Nanobody mutants against Erwinia fumarate hydratase

Target, fumarate hydratase from Erwinia (possibly one domain of it): MNVPDKDSEYPSDICAVVGRAVAQLISTNEAINKHSVLLVLHEHSEQTNDEALKSVYLLAFRAILERFH

Starting nanobody, numbered sequentially along the chain: EVQLVESGGGLVQPGGSLRLSCAASGFSFGTMAIIGWVRRAPGKGEELVARILVLAGHTSYADSVKGRFTISADISKNTAYLQMNSLRVEDTAVYYCAKNRRWFSDSVSGVSYWGQGTLVTVSS

The predicted pose of the binder on its target:
């Protein structure tokens, strides 16, 4: 993943966890929207005990919450 | 250690109202959390009656309580609430605060932590 413009791009960790959340929604044939992405981010965060990774999930969660309507 | 402490239960007449509180410790509502209320009526299994994705404010209710119960959270107090209106005798149960791992299940199998429960009795 490239970072061509810091105002338009998130760290690769955040993009990766959001991408995995969307991939899960696609694989289960679920609607992709703000609420479904937030719910999957929470679920994935609960599946790990790695506090650094949990922090990435929280940052992604907040980014989705604040940026999408 | 995650702890959930319920309060506000008691005896109330049909048609009455009651507000339950769930004070949480060991984690912050400023992070991702799903908090739910589960009830266990005499001789019955557990029913997840309400849940909230705290930061997002996204809520869900069982059909049996929809329109009568409201779940909410105060992030600054690390406390969740269940406002119960238009109470009926069949709402009599022990009510548990729960921290859920998952949203996409209507069962209690996703509950990772339970409170001790608070008794609500709806009787004439």
């Amino acid at each position: 993943m490239n970072v061509p413009d810091k105002d338009s791009e998130y760290p690769s960790d955040i993009c990766a966890v959001v991408g995995r959340a969307v991939a899960q929604l696609i694989s289960t044939n679920e609607a992709i929207n703000k609420h479904s992405v937030l719910l999957v981010l929470h679920e994935h965060s609960e599946q790990t005990n790695d506090e650094a990774l949990k922090s990435v999930y929280l940052l992604a969660f907040r980014a989705i919450l604040e940026r999408f309507h | 250690e995650v702890q959930l402490v319920e309060s506000g239960g008691g005896l109330v007449q049909p048609g009455g109202s009651l507000r339950l509180s769930c004070a949480a410790s060991g984690f912050s509502f400023g992070t991702m959390a799903i908090i739910g209320w589960v009830r266990r009526a005499p001789g019955k299994g557990e029913e997840l009656v309400a849940r909230i994705l705290v930061l997002a404010g996204h809520t869900s209710y069982a059909d049996s309580v929809k329109g009568r119960f409201t779940i909410s959270a105060d992030i600054s107090k690390n406390t969740a609430y269940l406002q119960m209106n238009s109470l009926r005798v069949e709402d009599t149960a022990v009510y548990y605060c729960a921290k859920n791992r998952r949203w996409f299940s209507d069962s209690v199998s996703g509950v990772s932590y339970w409170g001790q429960g608070t008794l609500v009795t709806v009787s004439s």

None of these binders was made or tested, and every structure and binding effect described is a computed prediction.

1. Q: Binder R101, in CDR3, makes a backbone hydrogen bond to target H42. What does R to A at position 101 do? A: The mutation is predicted to be neutral, and the starting design remains the parent, the best design so far. A101 only grazes target H42, E43 and E46, suggesting that the long arginine side chain contributes little here.

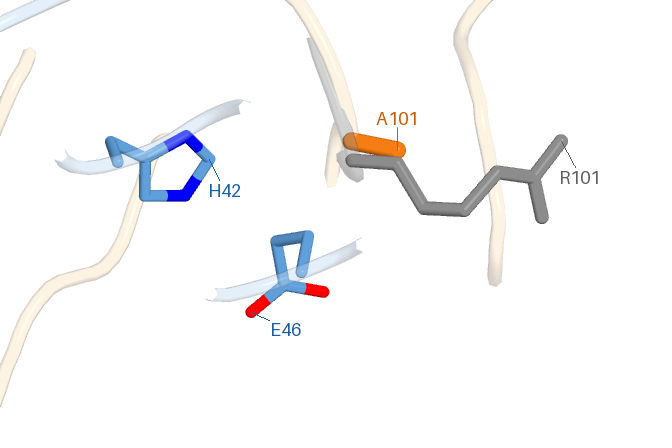
R to A at position 101 beside target H42 and E46, with the old side chain gray, the new one orange and target residues blue. Dashes in these pictures mark polar contacts in a single prediction; the discussion ignores those that don't recur across predictions.

2. Q: Binder L53, in CDR2, rests against target L39, H42 and F61. What follows from L to D at position 53? A: The modelled interface deteriorates sharply, and the parent stays. The mutant cannot be placed reliably on the target, probably because burying a charged carboxylate in this largely hydrophobic patch is costly.

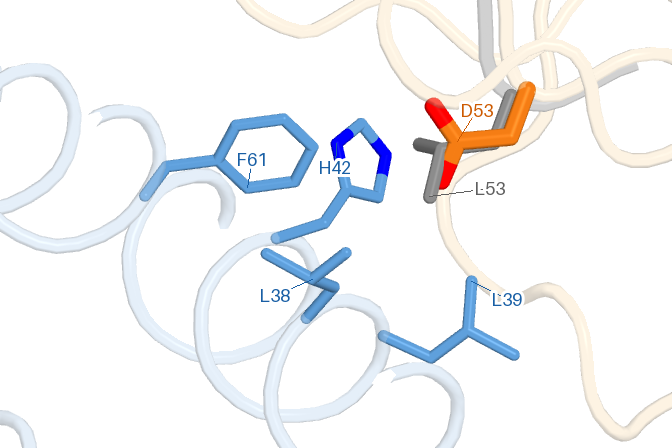
L to D at position 53, with target L38, L39, H42 and F61.

3. Q: Binder G30, in CDR1, has a backbone hydrogen bond to target R62, while binder L53 contacts target L39, H42 and F61. How does G to R at position 30 with L to M at position 53 fare? A: This is a far poorer predicted binder and is dropped. Its binding geometry is uncertain. Arginine might repel target R62, or methionine might fit less well than leucine, but the effects cannot be separated.

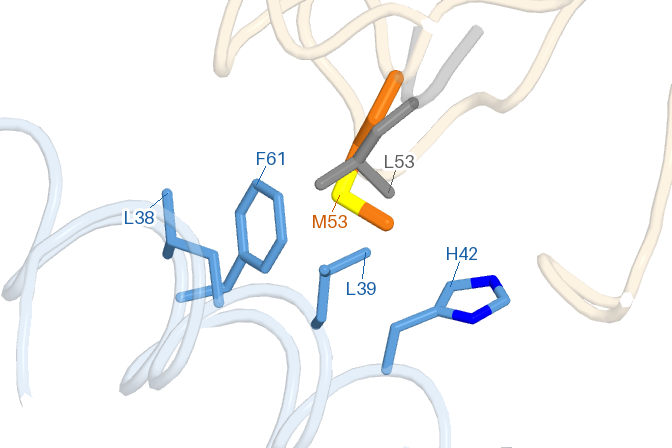
L to M at position 53, with target L38, L39, H42 and F61.

4. Q: Binder I34, in CDR1, lies against target H42. What is the effect of I to Y at position 34? A: It is predicted to impair binding severely, so I34 stays. No dependable arrangement of the complex emerges. There is probably too little room for an aromatic ring.

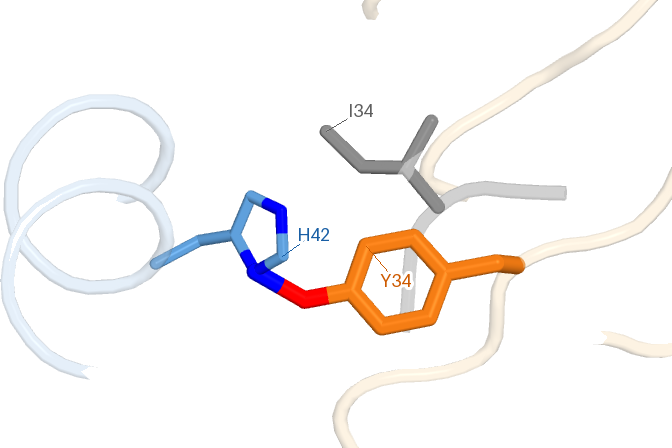
I to Y at position 34, beside target H42.

5. Q: Binder H58, in CDR2, contacts target H35. What happens with H to I at position 58? A: The modelled interface improves, and this mutant becomes the parent. I58 still meets target H35, while binder L53 gains contact with target L38 and binder F104 with target E30. A nonpolar side chain may settle better against this helix, letting other residues move closer.

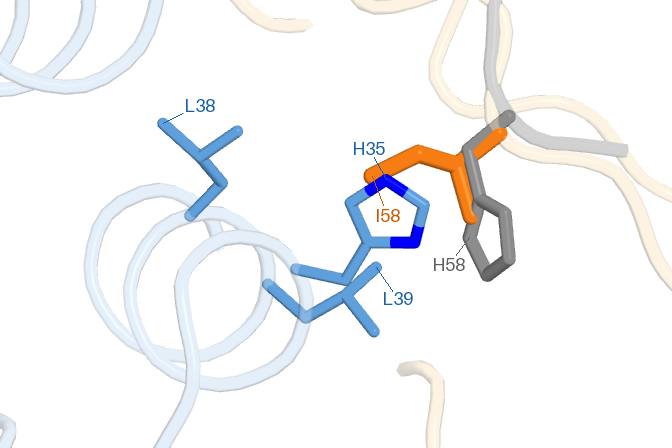
H to I at position 58, with target H35, L38 and L39.

6. Q: Binder L53 now touches target L38, L39, H42 and F61. How does L to N at position 53 compare? A: The mutant is expected to be a weaker binder and is set aside. N53 retains only the contact with target L39. Asparagine is near leucine in size, but its polar amide probably suits this hydrophobic surface poorly.

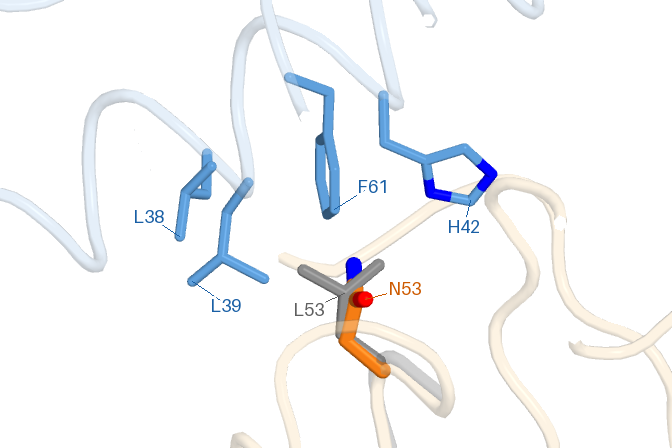
L to N at position 53, with target L38, L39, H42 and F61.

7. Q: Binder M32, in CDR1, sits among target H42, Y57, L58 and F61. What comes of M to I at position 32? A: The mutation is predicted to be beneficial and is carried forward. I32 has the same partners, and binder F104 loses contact with target E30, so the contacts do not explain the gain. Perhaps the stiffer isoleucine gives up less freedom on binding.

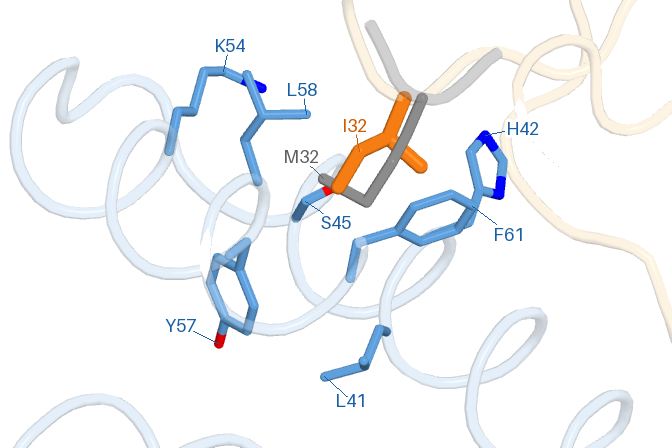
M to I at position 32, among target residues including H42, Y57, L58 and F61.

8. Q: In CDR3, binder N100 makes a backbone hydrogen bond to target H42, and binder F104 contacts target L39 and V40. What do N to I at position 100 and F to Y at position 104 do together? A: They give a better predicted binder, which becomes the parent. I100 keeps the backbone bond, and Y104 touches target L39 but no longer V40. These contacts offer no clear reason, and neither mutation can be credited alone.

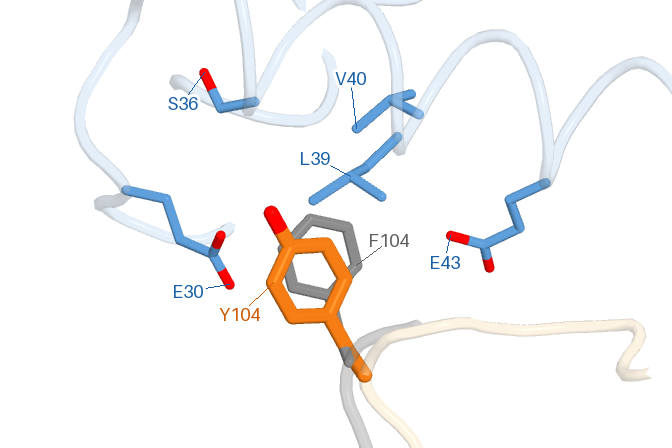
F to Y at position 104, with target E30, S36, L39, V40 and E43.

9. Q: Binder I32 contacts target H42, Y57, L58 and F61, and binder L55, in CDR2, also leans on F61. What results from I to Q at position 32 with L to E at position 55? A: The pair is predicted to be highly deleterious and is discarded. The model finds no convincing placement for this mutant. An amide and a charge around target F61 probably give up hydrophobic burial, though their shares are unknown.

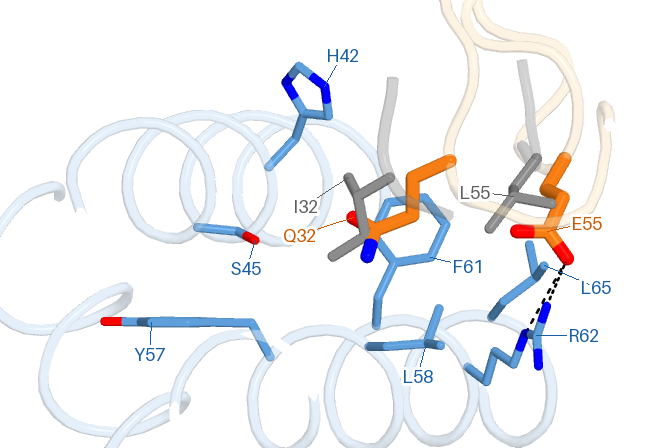
I to Q at position 32 and L to E at position 55, with target residues including H42, Y57, L58 and F61.

10. Q: Binder L53 lies against target L38, L39, H42 and F61. What does L to F at position 53 bring? A: A much weaker binder is expected, so leucine stays. F53 touches the same target residues, which leaves the loss unexplained by contacts. The larger, rigid ring may crowd a site where shape matters as well as hydrophobicity.

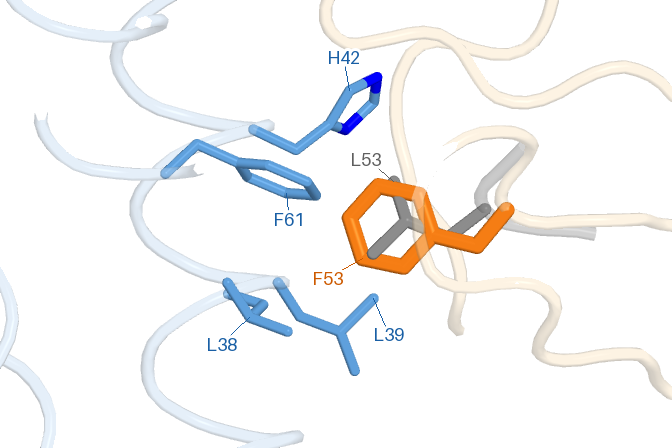
L to F at position 53, with target L38, L39, H42 and F61.

11. Q: Binder A56, in CDR2, only brushes target L38, F61 and L65. How does A to S at position 56 fare? A: The modelled interface deteriorates, and the parent is kept. S56 meets target F61 and binder I58 reaches target L38, but binder I100 loses its backbone bond to target H42. That loss, or a hydroxyl in nonpolar surroundings, may outweigh the added packing.

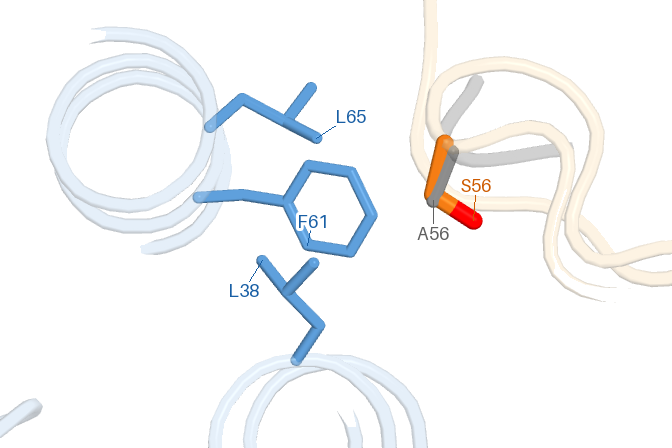
A to S at position 56, with target L38, F61 and L65.

12. Q: Binder G30 forms a backbone hydrogen bond with target R62. What follows from G to W at position 30? A: Predicted binding is about the same, and the parent stands. W30 lacks that bond and only skims target L58, suggesting that the bond is dispensable and the ring lies mostly outside the interface.

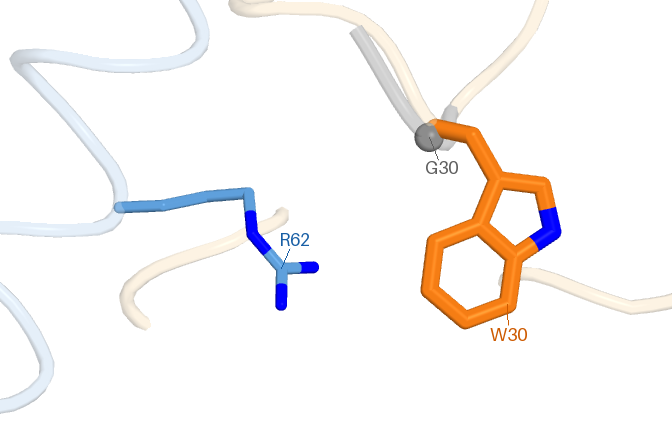
G to W at position 30, beside target R62.

13. Q: Binder I34 contacts target H42, and binder Y104 contacts target L39. What happens with I to V at position 34 and Y to R at position 104? A: The pair is predicted to improve binding, and both mutations enter the parent. V34 still meets target H42, and R104 forms salt bridges with target E30 and E43, although binder L53 loses contact with target L39. Charge pairing is a plausible reason, but the smaller valine may also contribute.

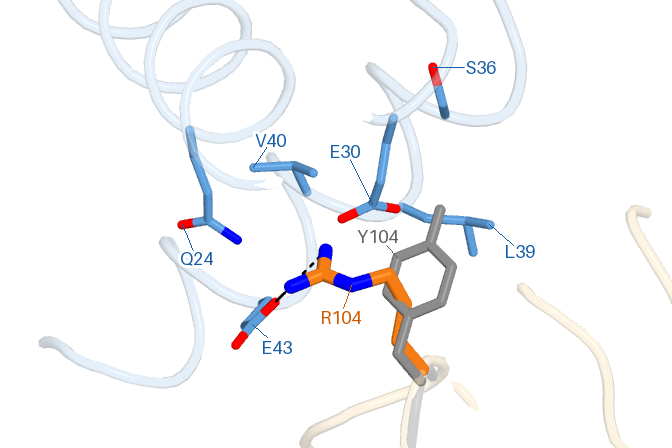
Y to R at position 104, with target residues including E30, L39 and E43.

14. Q: Binder A33, in CDR1, scarcely reaches target H42, while binder L53 contacts target L38, H42 and F61. What do A to H at position 33 and L to I at position 53 do? A: They yield a poorer predicted binder, which is not kept. H33 only grazes target H42 and E46. I53 keeps target F61 and gains L39 but loses L38 and H42. Isoleucine's different branching may fit less well, though the histidine could share responsibility.

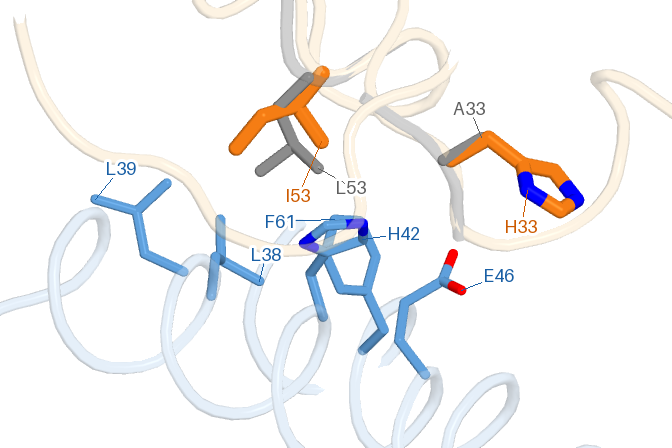
L to I at position 53 and A to H at position 33, with target L38, L39, H42, E46 and F61.

15. Q: Binder A33 has only marginal contact with target H42. What is the effect of A to S at position 33? A: It is predicted to be neutral, and alanine stays. S33 touches target H42 just as lightly, so a small side chain here probably matters little to the interface.

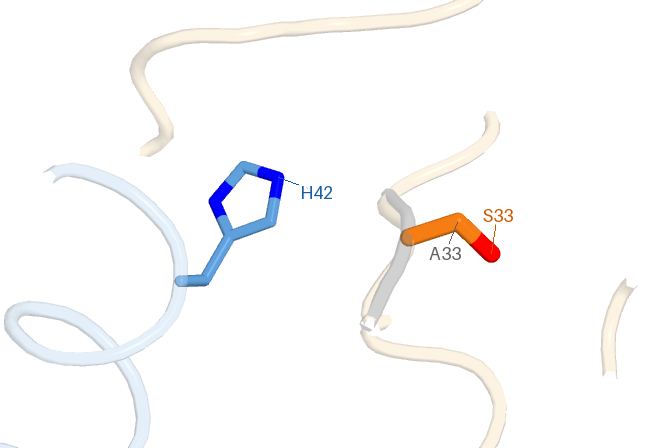
A to S at position 33, beside target H42.

16. Q: Binder G30 meets target R62 through a backbone hydrogen bond. How does G to N at position 30 compare? A: The mutant is expected to bind about as well as the parent, which is retained. N30 also hydrogen bonds to target R62, apparently an even exchange at a tolerant position.

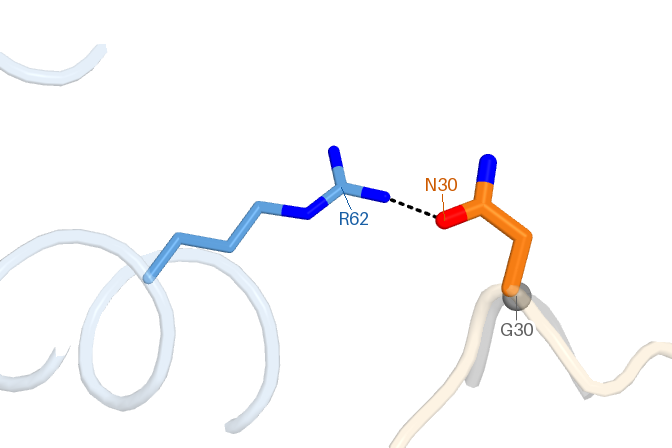
G to N at position 30, beside target R62.

17. Q: Binder I58 rests on target H35, and binder R102, in CDR3, on target E43. What comes of I to Y at position 58 with R to T at position 102? A: Predicted binding is essentially unchanged, and neither mutation is adopted. Y58 touches target H35 and L38, while T102 stays against target E43 and adds a hydrogen bond to it. The new contacts may be worth little, or may be offset by removing a positive charge near glutamate.

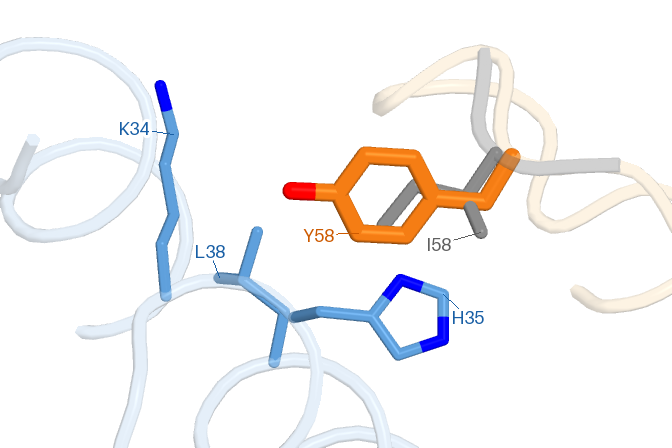
I to Y at position 58, with target K34, H35 and L38.

18. Q: Binder I32 contacts target H42, Y57, L58 and F61, and binder R101 now lies against target E46. What results from I to W at position 32 with R to L at position 101? A: The modelled interface deteriorates greatly, and the parent stays. W32 keeps its partners and adds target L41 and S45, and L101 still meets target E46. However, binder A56 loses target F61, and binder I100 loses its bond to target H42. The bulky tryptophan may wedge the surfaces apart, though its effect is not isolated.

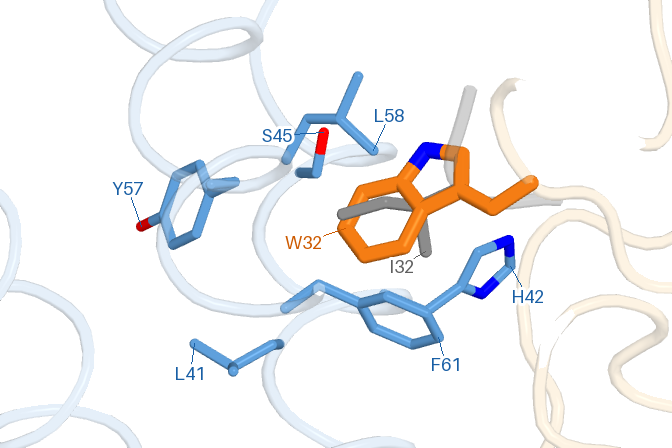
I to W at position 32, with target L41, H42, S45, Y57, L58 and F61.

19. Q: Binder L55 leans on target F61. What does L to F at position 55 do? A: It is predicted to be strongly deleterious and is not carried forward. F55 touches target F61 and L65, and binder I58 gains target L38, but binder A56 loses target F61. The contacts hardly account for so large a loss, although the ring may disturb how CDR2 sits.

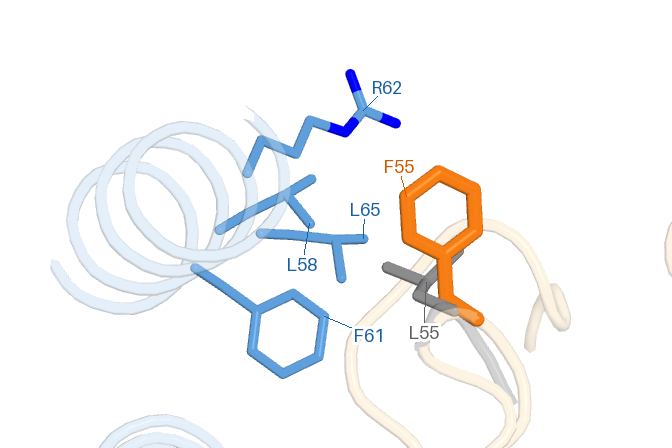
L to F at position 55, with target L58, F61, R62 and L65.

The best design overall is mutant 13, a far better predicted binder than the start. It carries M to I at position 32, I to V at position 34, H to I at position 58, N to I at position 100 and, by way of Y, F to R at position 104.

Its sequence is: EVQLVESGGGLVQPGGSLRLSCAASGFSFGTIAVIGWVRRAPGKGEELVARILVLAGITSYADSVKGRFTISADISKNTAYLQMNSLRVEDTAVYYCAKIRRWRSDSVSGVSYWGQGTLVTVSS

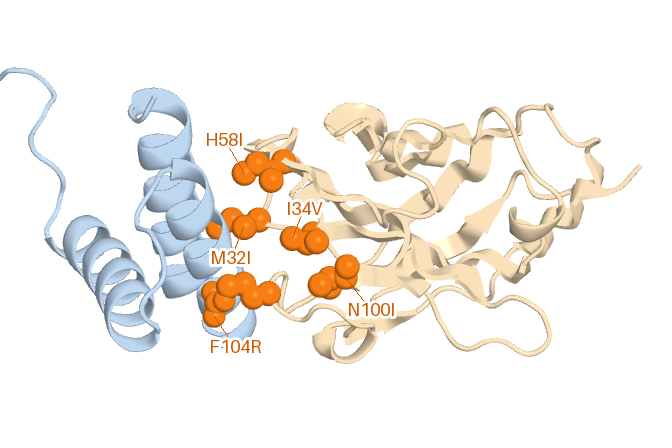
The whole final complex, with the target pale blue, the binder pale orange and side chains that differ from the start as orange spheres.

The predictions favor a binder that covers the helical surface around target L38, H42, Y57, L58 and F61 with nonpolar side chains of modest size. That means isoleucine at binder position 32, valine or isoleucine at 34, leucine at 53 and 55, and alanine at 56. Every mutant that replaces binder L53 is a poorer predicted binder. Against target H35, isoleucine at binder position 58 is preferred to histidine.

In CDR3, the favored design pairs positive charges with the target's glutamates: binder K99 with target E46, and binder R104 with target E30 and E43. Binder W103 covers target L39, and binder I100 makes a backbone bond to target H42. Their individual worth is less certain, since positions 99 and 103 are never varied, and 100 and 104 change only in double mutants. Binder positions 30, 33 and 101 tolerate the single mutations tried, with no predicted gain.

The predictions argue against polar or charged side chains on the hydrophobic patch, and against aromatic rings at binder positions 34, 53, 55 and probably 32, even when a ring reaches more of the target.